Target, Cyanovirin-N-like protein: MSFSKSSHTIALSSDSFLSAKCRTCGGEWQDSSVRLNDFLGNEDGAFQLGDRDFSLTAKDAAIEQTEDCCVLKACLRKRDGSWQEASVELDAFISNQDGELCL

Starting nanobody, numbered sequentially along the chain: EVQLVESGGGLVQAGGSLRLSCAASGFSVSRALTTWYRQAPGKEREWVAAIFFNGVTNYADSVKGRFTISRDNSKNTVYLQMNSLKPEDTAVYYCNVIRRASGRGLEDYWGQGTQVTVSS

Predicted starting complex, target first:
């Protein structure tokens, strides 16, 4: 289940920590967080889903949320030293399981 | 206690196939992110493939179309099916798991590795 539809107060801190108040099965709200660097990398200026440490070669990381999606955007450094704007839809692989963000 | 045991490595001719297994105990692979990495002598560890909680998979470009990651929840095991193997696939392959610990953040576990050698 995608997390953004069952969570609020979604925030990014320290360039790579995603936090949210996630709804439990009992209808309560629970704080939960994940480190995006544990499962997102940078491959020549594009997010590499399943790799690590994207933020070490990134700048201007931010979350943009709509009713339907939660997108991480950042400028990622390419091998040639230039910067590439990149984005990835976090709901595609992050879920809320009983108030806890899961990968 | 959490344990990850890789198996299935060995010597294979170029063009051949192997299936690696990452058998888990102490937690359910159905509730974790499992990733395969590899490291050849003298090189940095390289990301290979990942399978997420919800079944989403992704692969390094160098293995796309040749390798398939999959999960068997009944055996609590994640597999890496490696087809059309090339000498440059020679490496020690490691299974990595990231899971949510109750009352804590994510925990990171590694197996001991299994050697894959592809001869020309």
């Amino acid at each position: 289940m995608s997390f953004s539809k069952s969570s609020h107060t979604i925030a990014l801190s320290s360039d790579s920590f995603l936090s949210a108040k996630c709804r439990t099965c009992g209808g309560e709200w629970q704080d939960s967080s994940v480190r995006l660097n544990d499962f997102l990398g940078n491959e020549d200026g594009a997010f590499q889903l399943g790799d690590r440490d994207f933020s070490l070669t990134a700048k201007d990381a931010a979350i943009e949320q709509t009713e339907d999606c939660c997108v991480l955007k950042a400028c990622l450094r390419k091998r040639d030293g230039s910067w590439q704007e990149a984005s990835v839809e976090l709901d595609a692989f992050i879920s809320n399981q009983d108030g806890e963000l899961c990968l | 206690e959490v344990q990850l045991v890789e198996s299935g490595g060995g010597l294979v001719q170029a063009g051949g196939s192997l299936r690696l297994s990452c058998a888990a105990s102490g937690f359910s692979v159905s509730r974790a992110l499992t990733t395969w990495y590899r490291q050849a002598p003298g090189k940095e560890r390289e990301w290979v493939a990942a399978i997420f909680f919800n079944g989403v998979t992704n692969y390094a470009d160098s293995v796309k179309g040749r390798f398939t990651i999959s999960r068997d929840n009944s055996k609590n095991t994640v597999y890496l099916q490696m087809n059309s193997l090339k000498p440059e696939d020679t490496a020690v392959y490691y299974c990595n798991v990231i899971r949510r610990a109750s009352g804590r953040g994510l925990e990171d576990y590694w197996g001991q590795g299994t050697q894959v050698t592809v001869s020309s």

All structures and binding outcomes here are computer predictions, not measurements.

## Variant 1: V56->Y/L106->V

Q: The binder's V56, in CDR2, grazes target L49 and A92, while its L106, in CDR3, rests against target V34. Is the V56->Y/L106->V variant a stronger binder?

A: No, it is predicted to be weaker, so the starting design stays. No reliable bound structure emerges to show which mutation is responsible.

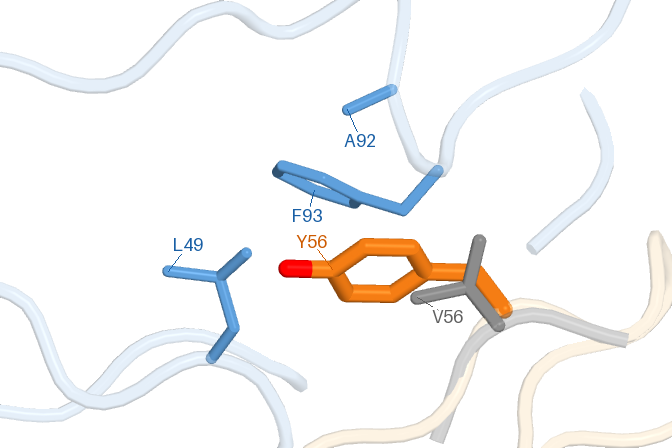
V56->Y beside target L49, A92 and F93, with the old side chain gray, the new one orange and target residues blue. Only one of the repeated predictions is pictured each time, with dashes for its possible hydrogen bonds; the description keeps to bonds found in a majority of the models.

## Variant 2: F52->T

Q: The binder's F52, in CDR2, nestles among target F39, L49, G50, F93 and L103. True or false: F52->T strengthens binding to the target.

A: False; predicted binding gets far weaker, and F52 is kept. The variant cannot be placed with confidence. Threonine is probably too small and polar to replace a ring in this hydrophobic patch.

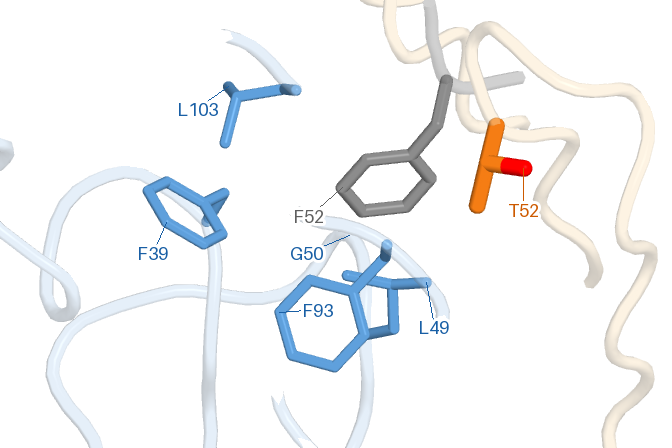
F52->T among target F39, L49, G50, F93 and L103.

## Variant 3: L33->K/R100->T

Q: The binder's L33, in CDR1, leans on target L103. Its R100, in CDR3, lies against target E100 and hydrogen-bonds to target S32 and the backbone of S33 and L101. Does L33->K/R100->T sacrifice binding strength?

A: Yes, a great deal of predicted strength is sacrificed, and both mutations are dropped. The binding mode becomes uncertain. Burying a charge and losing arginine's long reach are both plausible causes.

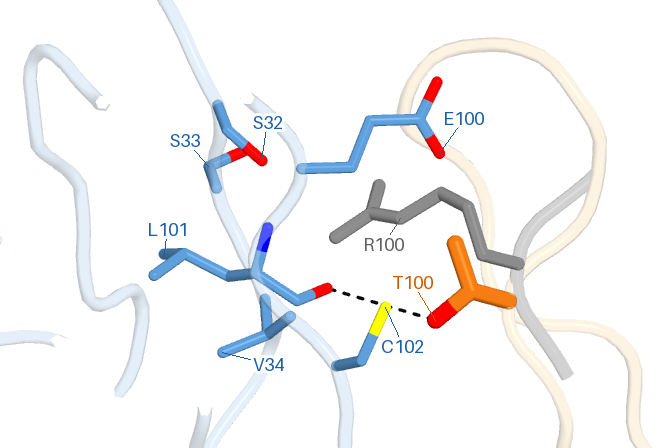
R100->T near target S32, S33, E100 and L101.

## Variant 4: N58->L

Q: The binder's N58, in CDR2, touches target L49 and hydrogen-bonds to its backbone. Is the N58->L variant a stronger binder?

A: No, it is modelled as a far weaker binder, so N58 stays. There is no trustworthy structure to inspect, but leucine is of similar size and its side chain cannot hydrogen-bond, which suggests that the polar contact matters.

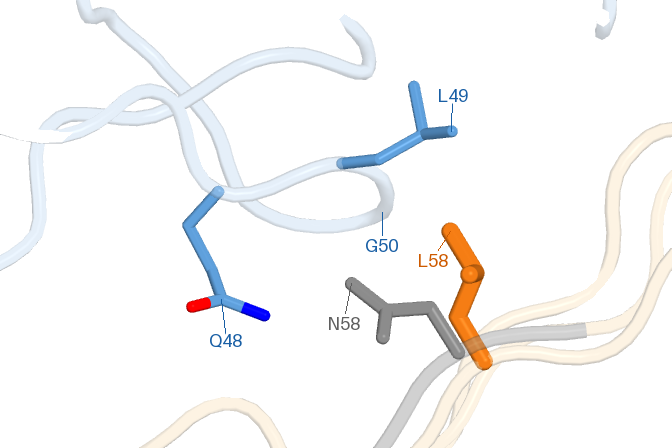
N58->L beside target Q48, L49 and G50.

## Variant 5: G103->R

Q: The binder's G103, in CDR3, has no consistent contact with the target. True or false: G103->R strengthens binding.

A: True, predicted binding improves greatly, making this the best design so far. The arginine lies against target Q30, and binder L106 now also reaches target L103. A long side chain probably extends the interface, and replacing a flexible glycine may steady the loop.

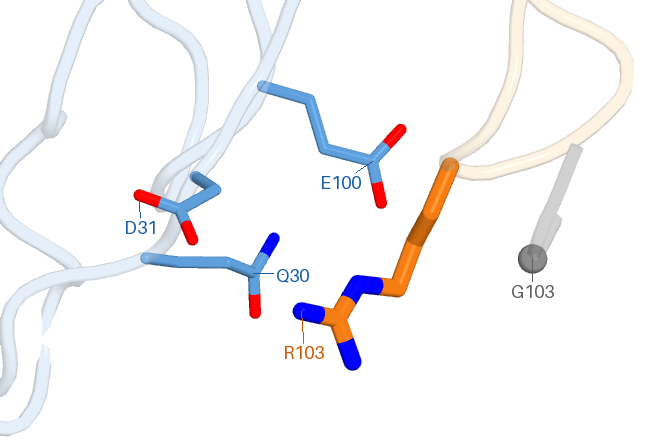
G103->R with target Q30, D31 and E100.

## Variant 6: N54->T/L106->Q

Q: The binder's N54, in CDR2, hydrogen-bonds to the backbone of target A92, and its L106 contacts target V34 and L103. Does N54->T/L106->Q sacrifice binding strength?

A: Yes, computed strength falls, and variant 5 stays. Binder T54 touches target F93 but loses the backbone bond. Binder Q106 keeps target V34, leaves target L103, and hydrogen-bonds to target D38 and the R35 backbone. These new bonds apparently do not repay the losses, though neither mutation can be blamed alone.

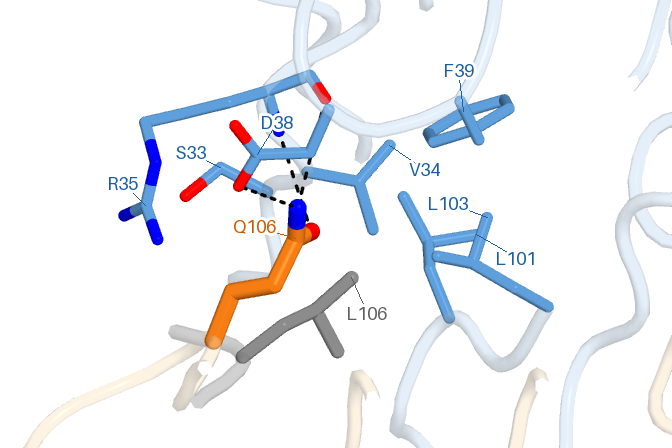
L106->Q among target V34, R35, D38 and L103.

## Variant 7: F53->V/S102->N

Q: The binder's F53, in CDR2, sits against target S95 and L103, sharing a backbone-to-backbone hydrogen bond with the latter. Its S102, in CDR3, skims target E100. Is the F53->V/S102->N variant a stronger binder?

A: Yes, it is predicted to be stronger, and both mutations carry forward. Binder V53 keeps the bond and packing with target L103, while binder N102 has no lasting contact. The ring seems dispensable, but the contacts do not explain the gain.

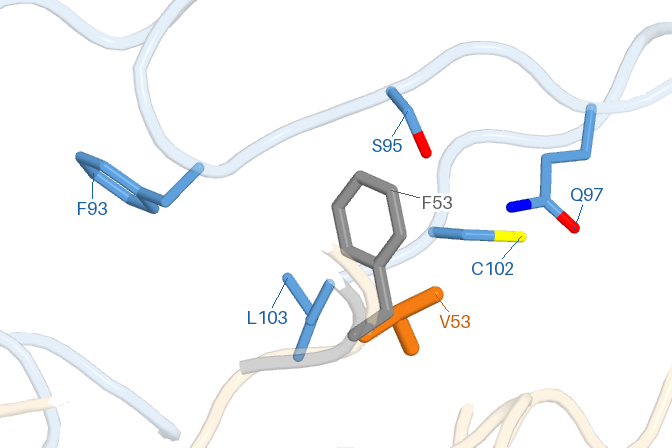
F53->V near target S95, Q97, C102 and L103.

## Variant 8: F52->L/I98->V

Q: The binder's F52 occupies the patch around target F39, L49 and F93, and its I98, in CDR3, rests on target D38. True or false: F52->L/I98->V strengthens binding.

A: False; modelled binding gets far weaker, and variant 7 stays. No dependable complex is found. Both replacements are hydrophobic but smaller, so size and shape probably matter. That fits F52->T, although I98->V may contribute.

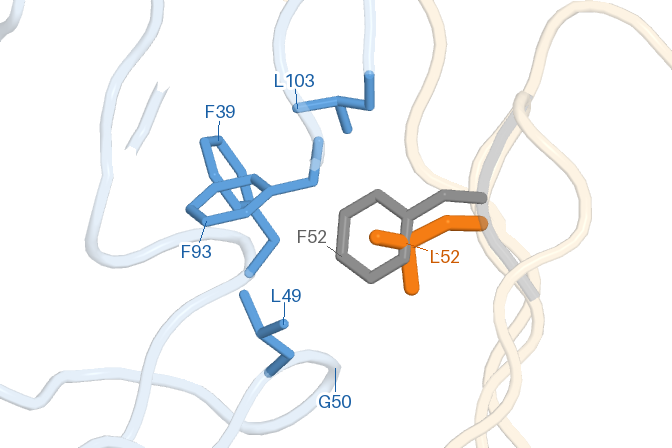
F52->L among target F39, L49, G50, F93 and L103.

## Variant 9: V56->F/R104->V/G105->S/L106->N

Q: The binder's V56 only grazes target L49 and A92. In its CDR3, R104 brushes target S33, G105 has no regular partner, and L106 contacts target V34 and L103. Does V56->F/R104->V/G105->S/L106->N sacrifice binding strength?

A: No, predicted strength improves, and this becomes the best design so far. Binder F56 settles against target L49 and F93, and binder N106 trades hydrophobic packing for a hydrogen bond to target D38. Binder V104 and S105 just brush target S33.

Elsewhere, binder L33 reaches target F39, and binder R103 adds packing and a backbone hydrogen bond to target S32, while binder A50 leaves target G50. Fuller coverage of the hydrophobic patch and a better-seated CDR3 may both help, but their effects cannot be separated.

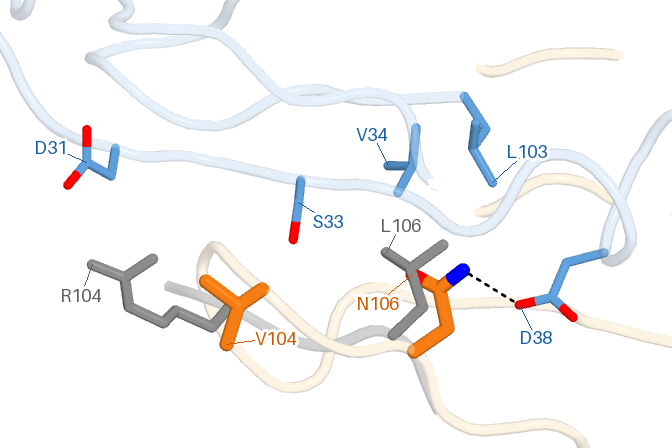
L106->N/R104->V with target S33, V34, D38 and L103.

## Variant 10: F56->I/N102->T/R103->G/V104->R

Q: The binder's F56 covers target L49 and F93. Its R103 hydrogen-bonds to target Q30, S32 and S33 and lies against target E100. Its N102 and V104 skim target E100 and S33, respectively. Is F56->I/N102->T/R103->G/V104->R a stronger binder?

A: No, it is expected to bind far more weakly, and variant 9 stays. Binder I56 hardly reaches target L49 and A92, and binder G103 has no stable contact. The other mutated positions remain marginal, so losing the ring and R103 is the likely cost.

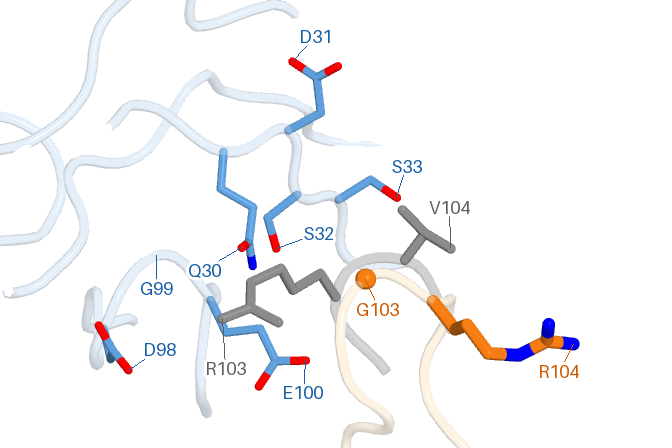
R103->G/V104->R near target Q30, S32, S33 and E100.

## Variant 11: V53->S/R100->K/R103->G/V104->R

Q: The binder's V53 holds target L103, and its R100 bonds to target S32, S33 and L101. Its R103 engages target Q30, S32, S33 and E100, while its V104 grazes target S33. True or false: V53->S/R100->K/R103->G/V104->R strengthens binding.

A: False; predicted binding gets weaker, and the variant is dropped. Binder S53 keeps only the backbone bond, binder K100 bonds only to target S33, and binder G103 disengages. Binder R104 stays marginal, and binder A50 regains target G50. The thinner CDR3 hydrogen-bond network probably contributes to the loss.

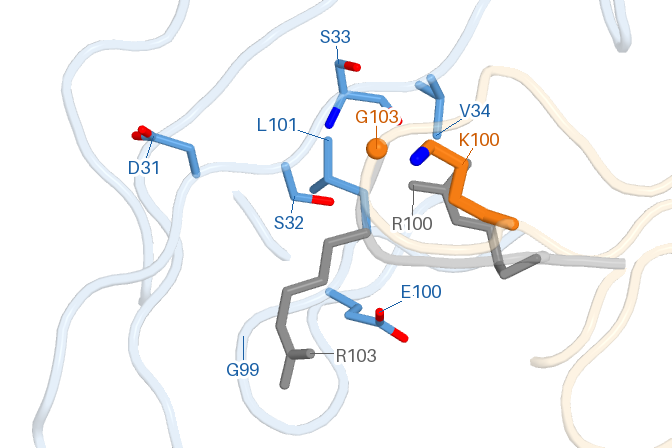
R100->K/R103->G beside target S32, S33, E100 and L101.

## Variant 12: R99->K

Q: The binder's R99, in CDR3, has no regular partner on the target. Does R99->K sacrifice binding strength?

A: No, predicted strength is roughly preserved, though the mutation is not adopted. Lysine also stays out of contact and keeps the positive charge, which probably explains why little changes.

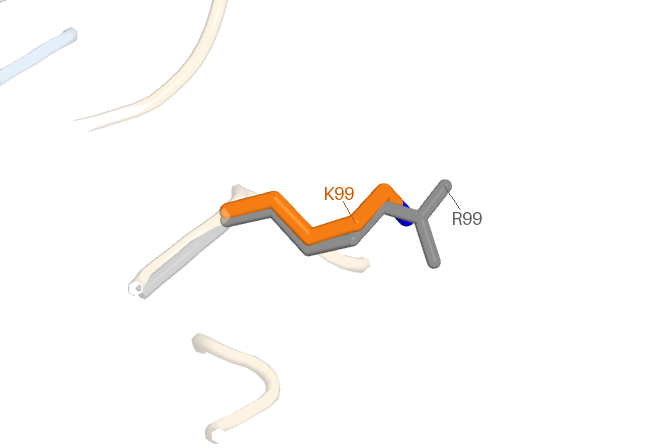
R99->K, with no target residue near enough to draw.

## Variant 13: V53->S/F56->I/R103->G/S105->T

Q: The binder's V53 meets target L103, and its F56 meets target L49 and F93. Its R103 engages target Q30, S32, S33 and E100, and its S105 brushes target S33. Is V53->S/F56->I/R103->G/S105->T a stronger binder?

A: No, it is computed to be far weaker, and variant 9 stays. Binder S53 swaps packing for another hydrogen bond to target L103, binder I56 makes only glancing contact, and binder T105 makes no steady one. Binder G103 bonds through its backbone to target S32 and E100. Such bonds apparently cannot replace the lost side-chain contacts.

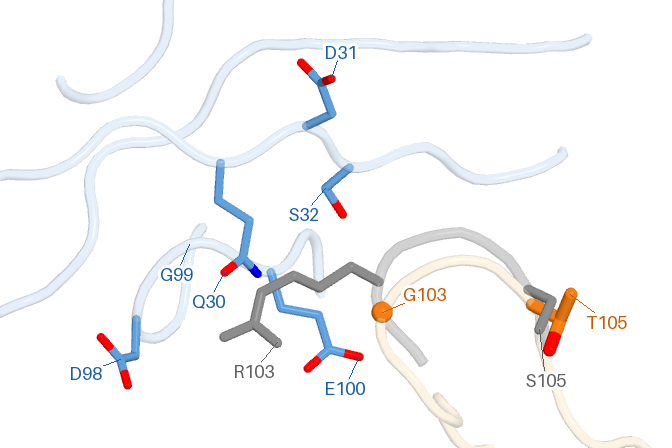
R103->G/S105->T near target Q30, S32 and E100.

## Variant 14: V53->I/R100->K/R103->K/S105->R

Q: The binder's V53 holds target L103, and its S105 skims target S33. Its R100 and R103 both contact target S32, S33 and E100, and bond to target L101 and Q30, respectively. True or false: V53->I/R100->K/R103->K/S105->R strengthens binding.

A: False; predicted binding gets far weaker, and nothing carries forward. Binder I53 adds contact with target C102, while binder R105 finds no partner. Binder K100 keeps only the bond to target S33, and binder K103 loses its hydrogen bond to target Q30 and its packing against target S32 and E100. Charge alone seems insufficient, perhaps because lysine lacks arginine's flat, hydrogen-bond-rich tip.

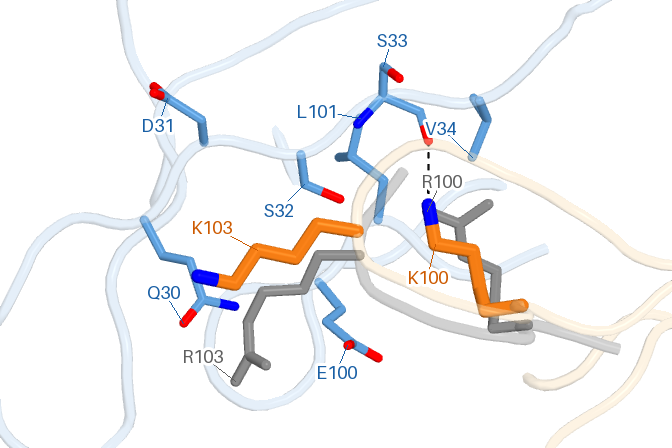
R103->K/R100->K with target Q30, S32, S33, E100 and L101.

## Variant 15: S28->T

Q: The binder's S28, in CDR1, makes no sustained contact with the target. Does S28->T sacrifice binding strength?

A: No, modelled strength is essentially preserved, and variant 9 stays. Threonine does not engage the target either, so this conservative swap probably goes unfelt at the interface.

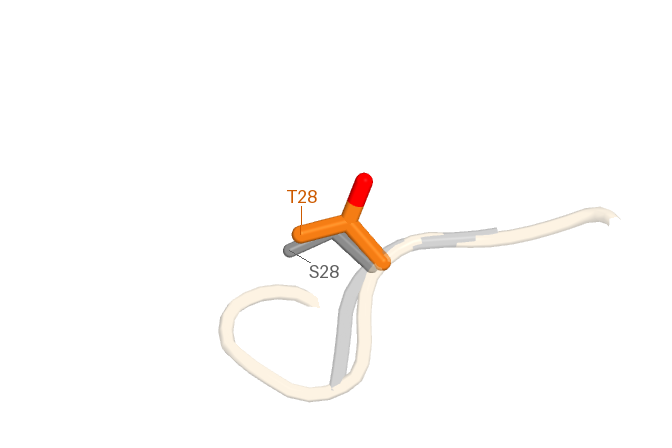
S28->T, with no target residue close enough to show.

## Variant 16: F52->L/F56->Y/R100->V/R103->Y

Q: The binder's F52 and F56 share the patch around target L49 and F93, while its R100 and R103 converge on target S32, S33 and E100. Is F52->L/F56->Y/R100->V/R103->Y a stronger binder?

A: No, it is predicted to be far weaker and is set aside. Its placement on the target is unresolved. The mutations probably disturb both the hydrophobic patch and the polar network, but their individual shares are unknown.

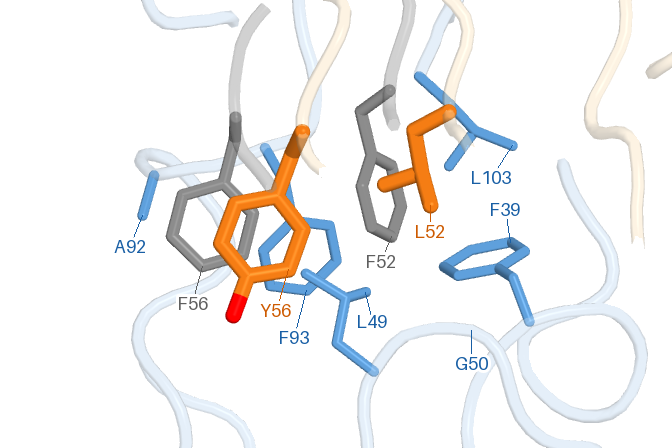
F52->L/F56->Y among target F39, L49, A92, F93 and L103.

## Variant 17: F52->Y/V53->I/N58->D/Y59->D

Q: In the binder's CDR2, F52 fills the hydrophobic patch, V53 holds target L103, N58 hydrogen-bonds to target Q48 and the L49 backbone, and Y59 grazes target Q48. True or false: F52->Y/V53->I/N58->D/Y59->D strengthens binding.

A: False; computed binding gets far weaker, and variant 9 stays. The new contacts cannot be read reliably. Tyrosine may bury an unpaired hydroxyl, and aspartate cannot donate hydrogen bonds as asparagine does. The added negative charge may also be unwelcome.

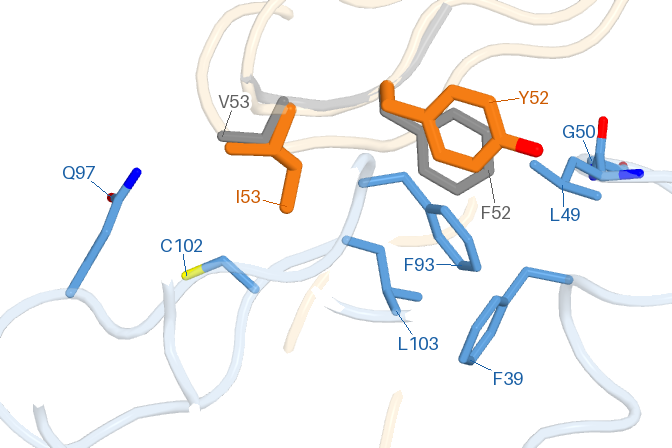
F52->Y/V53->I, laid onto the earlier design's pose, with target F39, L49, F93 and L103.

## Variant 18: T35->G/I98->G/N102->D/R103->G

Q: The binder's T35, in CDR1, brushes target G50, its I98 rests on target D38, and its N102 skims target E100. Its R103 engages target Q30, S32, S33 and E100. Does T35->G/I98->G/N102->D/R103->G sacrifice binding strength?

A: Yes, predicted strength drops steeply, and the variant is discarded. None of the new residues holds a contact. Binder F56, R100 and N106 also lose target F93, E100 and D38, respectively, and binder R99 nears the like-charged target R35. The glycines may loosen the binder and shift how it sits.

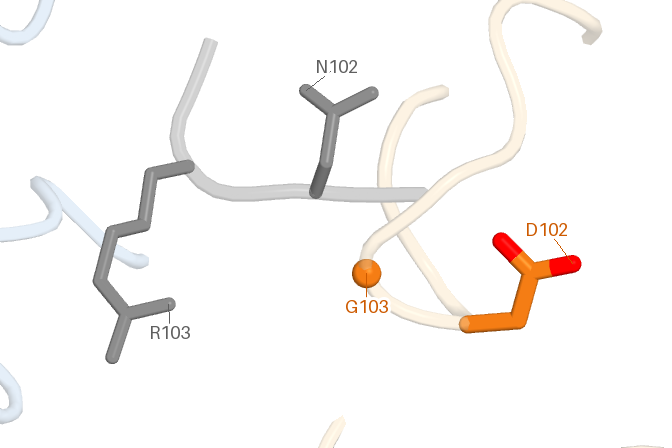
R103->G/N102->D, with the old binder laid onto the new pose and no target residue near enough to draw.

## The overall best design

Variant 9 is the overall best and is predicted to bind far better than the starting design. It carries F53->V/V56->F/S102->N/G103->R/R104->V/G105->S/L106->N.

Final sequence: EVQLVESGGGLVQAGGSLRLSCAASGFSVSRALTTWYRQAPGKEREWVAAIFVNGFTNYADSVKGRFTISRDNSKNTVYLQMNSLKPEDTAVYYCNVIRRANRVSNEDYWGQGTQVTVSS

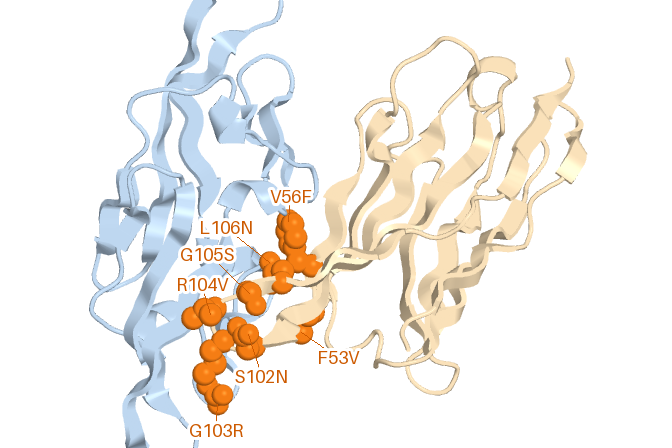
The final complex, with the target pale blue, the binder pale orange and side chains that differ from the start as orange spheres.

## What this target wants

The predictions favor close hydrophobic packing against target F39, L49, F93 and L103. Binder F52 is central, supported by L33, V53 and F56, although the last two were never tested alone. At the rim, they favor asparagine at binder position 58, and probably 54, to hydrogen-bond with the target backbone.

Along target Q30, S32, S33 and E100, they favor arginine at binder position 103 and, on less direct evidence, 100. Binder I98 and N106 meet target D38. Binder W47 covers target Q48, G50 and D51, and binder Y37, N96 and D108 hold target R52, though these last two sets of contacts were never probed by mutation.

The predictions argue against shrinking binder F52 to threonine or making N58 hydrophobic. From combined mutations, they also discourage leucine or tyrosine at binder position 52, replacing either key arginine even with lysine, and adding glycines at the interface. Conservative swaps at binder S28 and R99 are tolerated but bring no predicted gain.